# Interface edits in a minibinder against a DUF1876 domain-containing protein

Target, a DUF1876 domain-containing protein from Streptosporangiales (possibly a single domain of it): MEYKQWNVQIWISEDDDDAVTTATAVLFTPDGKRHESVAHARRNPDDRPVPGIGDELAAGRALSDLASKLIEDGAQDVAQLASPA

Starting minibinder, 72 residues: SEESEYWKQQLIEKRQRLVNYLQELIKVGGPYAKQIIRMLRVLIKNTDDELYYDYGYTPTEEEEEEVEEEEQ

Predicted starting complex, target first:
Amino acid sequence: MEYKQWNVQIWISEDDDDAVTTATAVLFTPDGKRHESVAHARRNPDDRPVPGIGDELAAGRALSDLASKLIEDGAQDVAQLASPA
Amino acid sequence: SEESEYWKQQLIEKRQRLVNYLQELIKVGGPYAKQIIRMLRVLIKNTDDELYYDYGYTPTEEEEEEVEEEEQ
Repeated sequence: MEYKQWNVQIWISEDDDDAVTTATAVLFTPDGKRHESVAHARRNPDDRPVPGIGDELAAGRALSDLASKLIEDGAQDVAQLASPA
Repeated sequence: SEESEYWKQQLIEKRQRLVNYLQELIKVGGPYAKQIIRMLRVLIKNTDDELYYDYGYTPTEEEEEEVEEEEQ
């Protein structure tokens, strides 16, 4: 059995002027795979500000986008295996 | 705003990439392609929900047809 480790780091910033939280998720593997996903969560101007919800939404969206990039990698790999020249 | 329009456009471009892969894998076929197609349809649906919830954007009839193509 071989074990591999991949790392994901999430960076979160909040812009109080625009009520926007930005999350950046970075995947990096020892064999050189790298993906970066940026996502945002905007508070509706009509809503009360709630601490932490923007962080959770932006980070969740960034992680979801990162996962979709890995699925795209899988799709590309499968297409290459089955495509005749 | 310009920032809001930028991020909306990024989601539209993401949707198009996912649909392009979906259509490609439908042509390829096979058990791995079928598994990934299922995941791609979920991702496209989630992207459409985000576009609707955050930006009021709905897909055109053409965009909906592209997703509804059947497996071969």

The site ran along a helical face of the target from R61 to A82 and included strand residues V38 and H40. On binder helix 1, W7 lay against that strand, K14 and R17 formed salt bridges with target D65 and E72, respectively, and L18, Y21, E24, L25 and V28 covered the stretch from target E72 to A82. On binder helix 2, Y32, I36, M39, L40 and L43 lined the largely nonpolar surface from target V78 back to S68, while E50 and D54 paired with target R61.

All structures and binding outcomes described here were computed, and none was measured. Each trial was made on the baseline, the best design up to that point, and compared with it.

## The periphery and the charged contacts of helix 1

Trial 1 combined S1W and Y53Q, which were predicted to be strongly damaging. Neither the binder's N-terminal residue nor position 53 in helix 2 held a steady target contact, before or after. Elsewhere, binder W7 lost its hydrogen bond to target H40, and binder K14 gained packing against target D65. These contacts did not readily explain so large a loss.

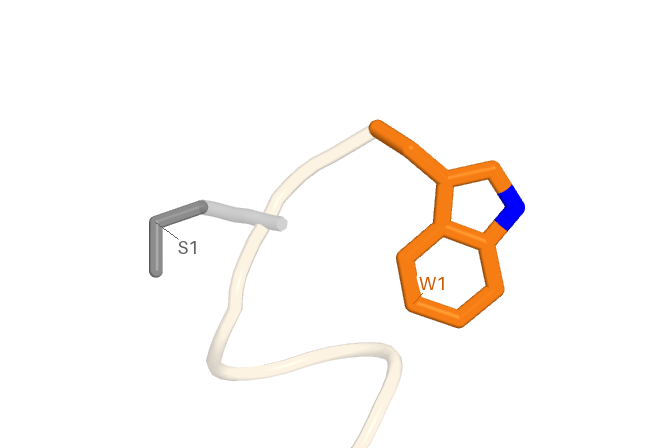
S1W with the old binder laid onto the new pose, the old side chain gray and the new one orange; target residues, blue in other close-ups, are too distant to be drawn. Only one of the repeated predictions is pictured each time, with dashes for its possible hydrogen bonds; the text follows the consensus of the predictions, so the two can differ.

In trial 2, R17V gave a much poorer predicted binder. Valine packed against target E72 but, being uncharged, could not replace the arginine's salt bridge. New contacts from binder S4, W7 and K14 to target R42, V20 and D65, respectively, did not compensate, suggesting that the charge pair mattered.

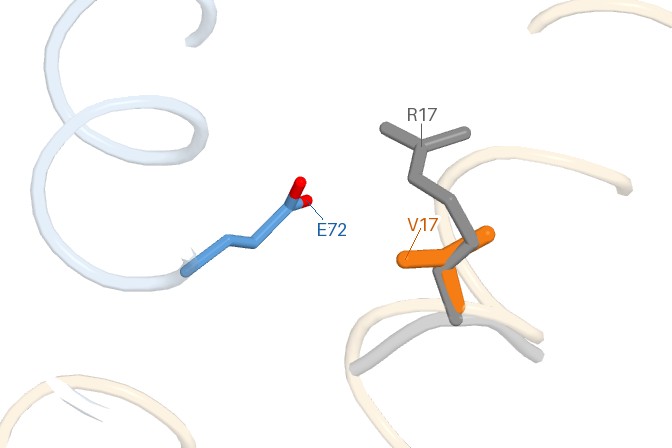
R17V beside target E72.

Trial 3 paired K14Q with E24A, and the variant was a far poorer predicted binder. In the baseline, binder K14 bridged to target D65 and binder E24 rested on target A79. The edits removed the positive charge at one site and shortened the side chain at the other. The variant could not be placed reliably on the target, and either edit might have been responsible.

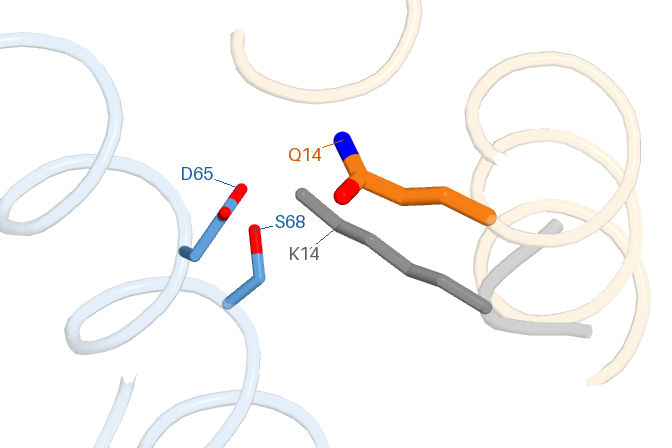
K14Q with target D65 and S68.

## The central helical face

Y21H and L40Y, made together in trial 4, were predicted to be severely damaging. Binder Y21 had spanned target E72, A75 and Q76, while binder L40 sat against target I71. Histidine may have covered too little surface, or tyrosine may have crowded the leucine's space, but there was no dependable pose in which to check either idea.

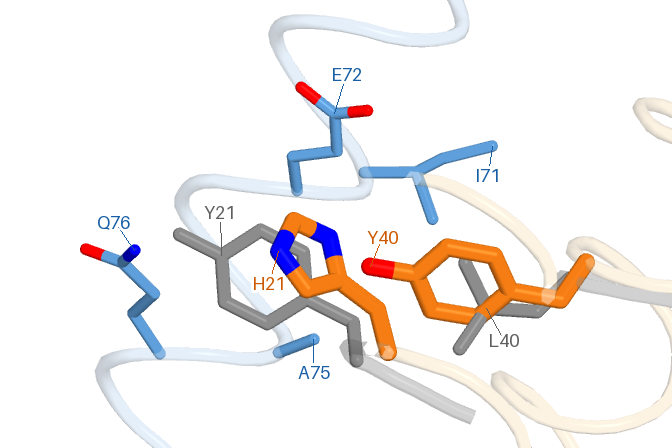
Y21H and L40Y with target I71, E72, A75 and Q76.

Trial 5 introduced K14L and R17E and yielded a much poorer predicted binder. The edits removed the helix 1 positive charges that had paired with target D65 and E72, and put an acid in place of the arginine. Lost charge complementarity was a plausible cause, although the variant's position on the target remained uncertain.

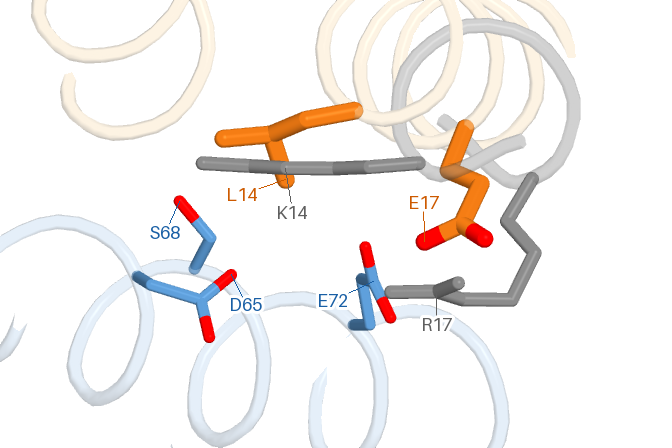
K14L and R17E with target D65, S68 and E72.

The single edit of trial 6, L25Y, was predicted to be highly damaging. Binder L25 had packed against target A75 and A79, whose small side chains allow a neighbouring helix to approach closely. No trustworthy complex emerged with tyrosine. Its long, rigid side chain and polar tip may have fitted poorly in that space.

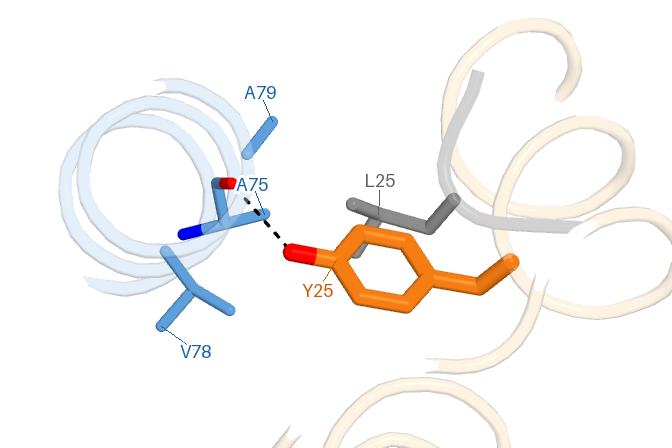
L25Y with target A75, V78 and A79.

In trial 7, L43F was predicted to be advantageous, and the variant became the baseline. The leucine in helix 2 had contacted target S68 and I71; phenylalanine kept those contacts and also reached A67. Binder R17 additionally gained packing against target E72. The broader ring probably covered this patch more fully while preserving its nonpolar contact.

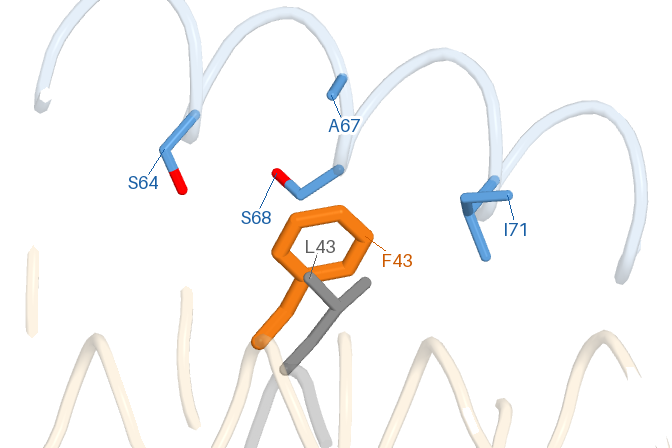
L43F with target S64, A67, S68 and I71.

Trial 8 combined E24Y with F43N, giving a far poorer predicted binder. Binder Y24 lay on target A79, as the glutamate had. Binder N43 packed against and hydrogen-bonded to target S68 but lost A67 and I71, and binder R17 no longer packed on target E72. The reduced nonpolar coverage at position 43 was the likelier cause, though the edits were not separated.

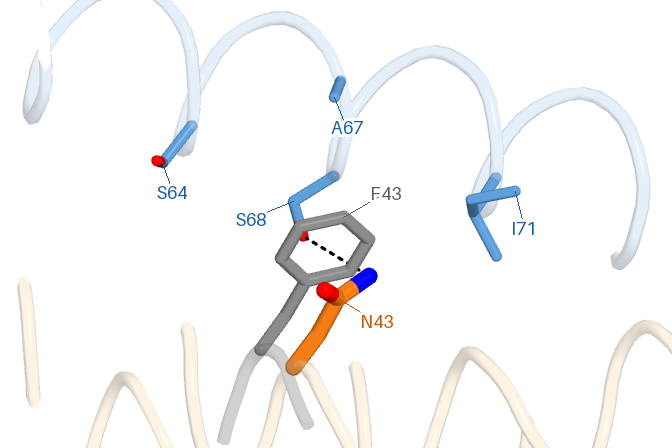
F43N with target S64, A67, S68 and I71.

R17E alone, in trial 9, was predicted to be strongly damaging. The glutamate still packed against target E72, but like charges now stood close together where the salt bridge had been. Since neutral valine had also fared badly, the position appeared to need a positive partner for E72. This edit might also have been enough to explain trial 5, leaving the effect of K14L unknown.

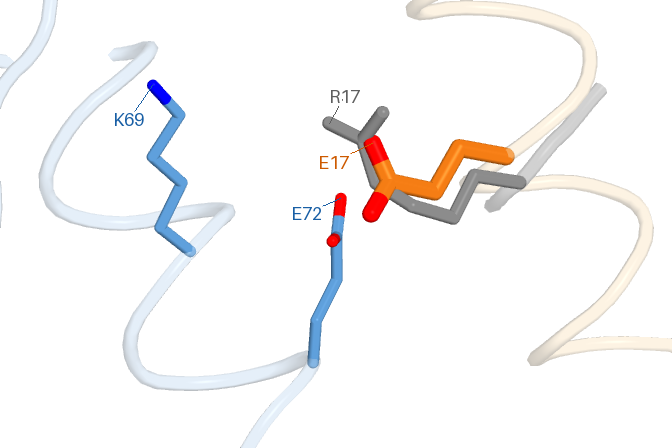
R17E with target K69 and E72.

## The turn between the helices and the strand contact

Trial 10 made G29W and G30K, and the result was a much poorer predicted binder. Both glycines lay in the loop joining the binder's helices, where they grazed target V78 and, for G29, A82. The variant had no reliable placement. Glycine permits backbone angles that other residues disfavor, so the larger side chains may have disturbed the turn.

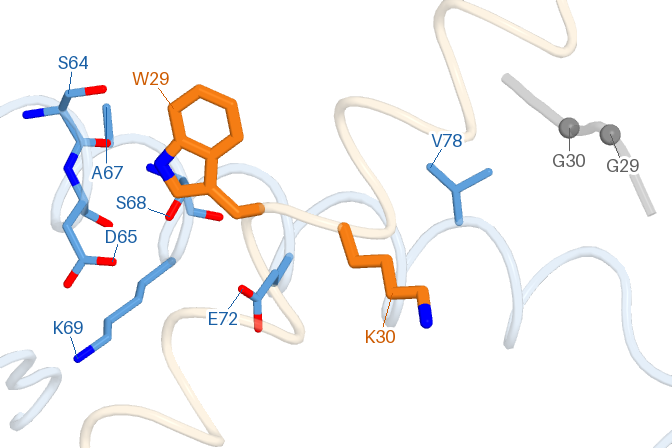
G29W and G30K, with the variant laid onto the earlier design's pose, and target S64, D65, A67, S68, K69, E72 and V78.

W7S gave a poorer predicted binder in trial 11. The tryptophan, early in helix 1, had packed against target V38 and H40 and hydrogen-bonded to H40. Serine made no lasting contact, presumably because it was too short to reach the strand.

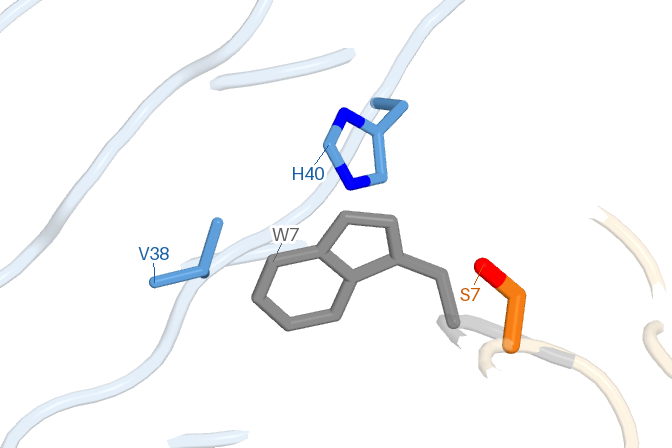
W7S with target V38 and H40.

In trial 12, K14N and I36Q together were predicted to be severely damaging. Binder K14 had packed against and paired with target D65, while binder I36 covered target G74, A75 and V78. No convincing pose was obtained. Loss of the salt bridge, a polar amide on a nonpolar patch, or both could have accounted for the result.

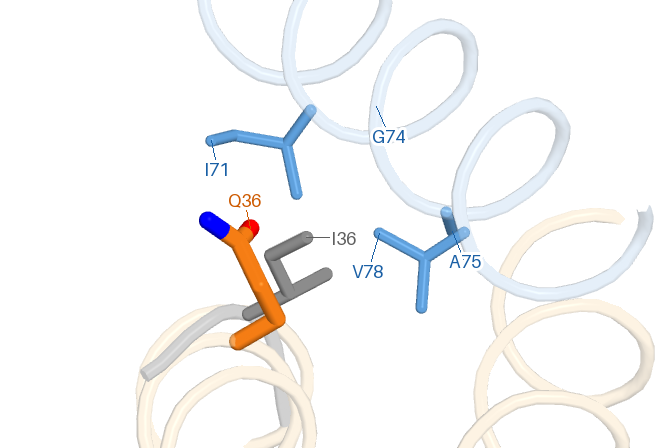
I36Q, with the variant laid onto the earlier design's pose, and target I71, G74, A75 and V78.

P31D, in trial 13, was predicted to be tolerated, with about the same outcome as the baseline, and was not carried forward. Binder P31, at the start of helix 2, only brushed target V78, and aspartate made no steady contact. The position seemed to contribute little to the interface.

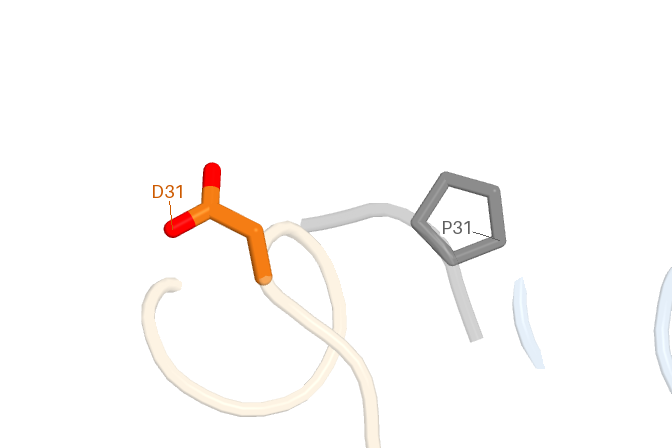
P31D with the old binder laid onto the new pose and no target residue near enough to draw.

Trial 14 made P31V, which left predicted binding essentially unchanged and the baseline in place. Valine also stayed clear of the target, and binder L25 lost packing against target V78 and A79 without evident cost. That both an acid and a nonpolar residue were accepted supported a peripheral role for position 31.

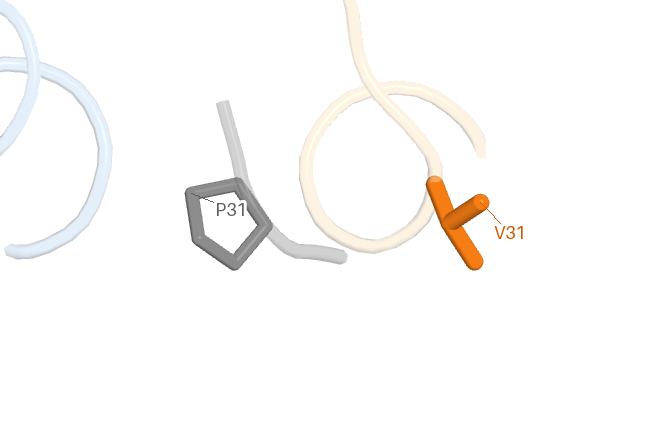
P31V with the old binder laid onto the new pose and no target residue within drawing range.

## The helical face and its flanks

Trial 15 joined P31W to F43K and produced a far poorer predicted binder. Binder W31 had no stable target contact. Binder K43 kept packing against target S68 and I71 and hydrogen-bonded to S64, but lost A67. Given the earlier tolerance at position 31, exchanging the ring for a flexible, charged chain was the more probable cause, although a cost from tryptophan was not excluded.

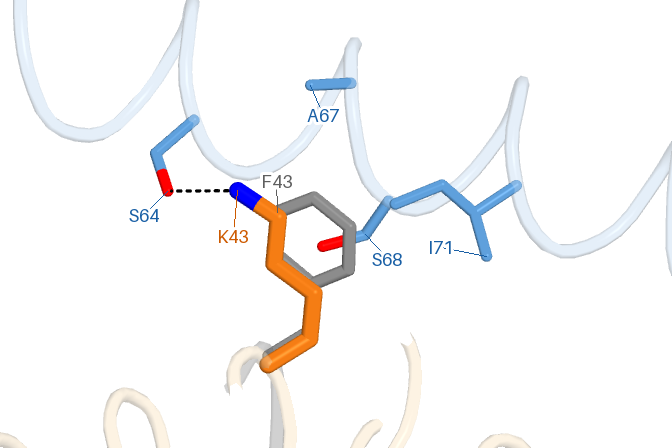
F43K with target S64, A67, S68 and I71.

In trial 16, Y21R was predicted to be damaging. Arginine retained packing against target E72 and Q76 and formed a hydrogen bond to Q76, but gave up the tyrosine's contact with target A75. A flat ring reaching that alanine apparently suited the site better than a long, basic side chain.

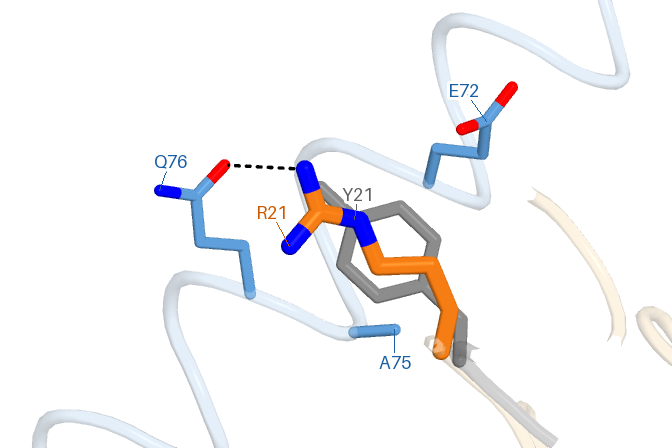
Y21R with target E72, A75 and Q76.

V28I and E50Y, combined in trial 17, gave a better predicted binder, and both entered the baseline. At the end of helix 1, isoleucine kept the valine's contact with target A82 and added A79, which binder L25 relinquished. In helix 2, tyrosine packed against target R61, as the glutamate had, and added a hydrogen bond to the backbone of target H40. Each larger side chain extended its reach, so either or both could have supplied the gain.

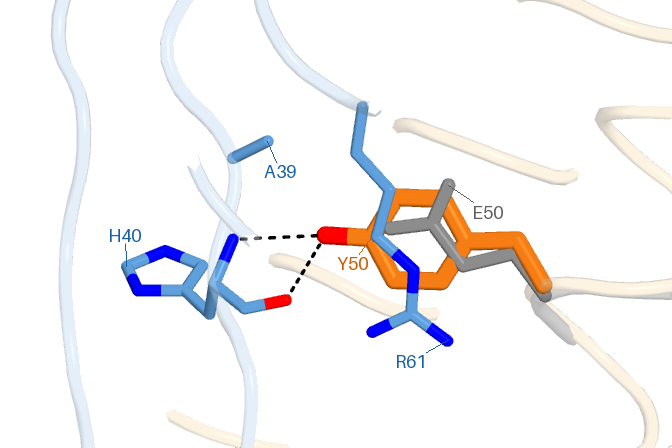
E50Y with target A39, H40 and R61.

Trial 18 made L25M and N46E; the pair was predicted to be advantageous and was kept. Binder L25 had by then packed only against target A75, whereas methionine also reached V78, as did binder I28. Binder N46 had scarcely met target S64, and the longer glutamate hydrogen-bonded to it. Flexible methionine may have fitted where rigid tyrosine had not, but its contribution could not be separated from that of N46E.

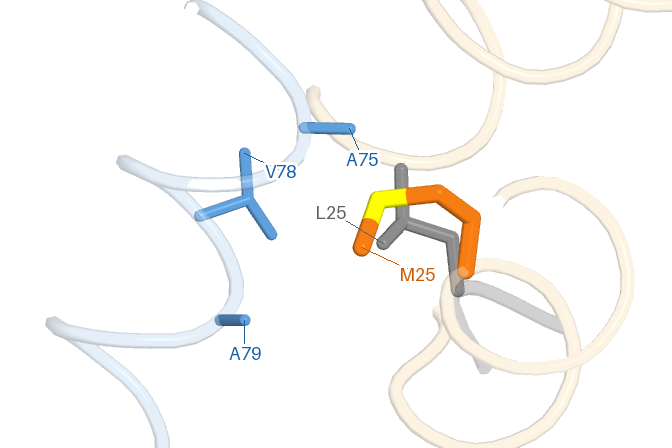
L25M with target A75, V78 and A79.

## The complete interface

The best design overall carried L25M, V28I, L43F, N46E and E50Y. It was a far better predicted binder than the starting design, and its interface was modelled with confidence.

Final sequence: SEESEYWKQQLIEKRQRLVNYLQEMIKIGGPYAKQIIRMLRVFIKETDDYLYYDYGYTPTEEEEEEVEEEEQ

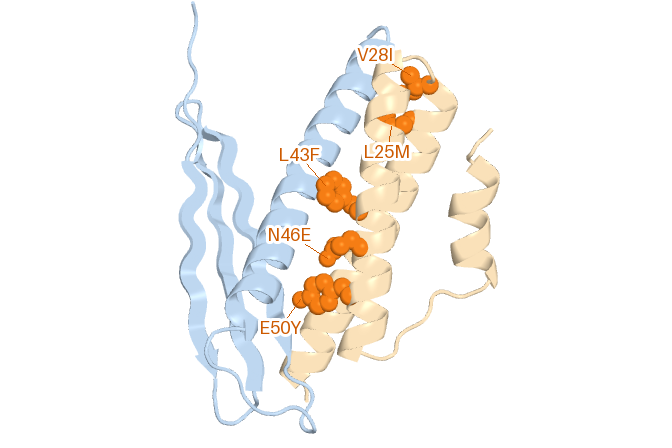
The whole final complex, with the target pale blue, the binder pale orange and the side chains that differ from the start shown as orange spheres.

The predictions favored continuous nonpolar coverage of the target helix from A67 to A82. Binder position 43 did best with phenylalanine over target A67, S68 and I71, and position 21 with tyrosine across target E72, A75 and Q76. Binder M39 and L40 covered target I71, while binder M25, I28, Y32 and I36 covered the patch around target A75 and V78. On the strand, a large aromatic residue at binder position 7 was favored over a small polar one.

Beside this core, the predictions favored a positive charge at binder position 17, opposite target E72. The salt bridges from binder K14 to target D65 and from binder D54 to target R61 were also retained, although K14 was never edited alone and D54 was untested. Side chains long enough to hydrogen-bond to target S64 and the H40 backbone, here binder E46 and Y50, were favored as parts of paired edits, as were M25 and I28.

The predictions argued against removing or reversing the charge at binder position 17, placing tyrosine at 25, or exchanging Y21 for arginine. With less certainty, because the edits came in pairs, they also disfavored polar or charged residues at 43, glutamine at 36, tyrosine at 40 and bulky replacements for the loop glycines. Position 31 accepted aspartate or valine without benefit. On the central face, designs that traded an aromatic ring's packing for a new hydrogen bond were consistently poorer predicted binders.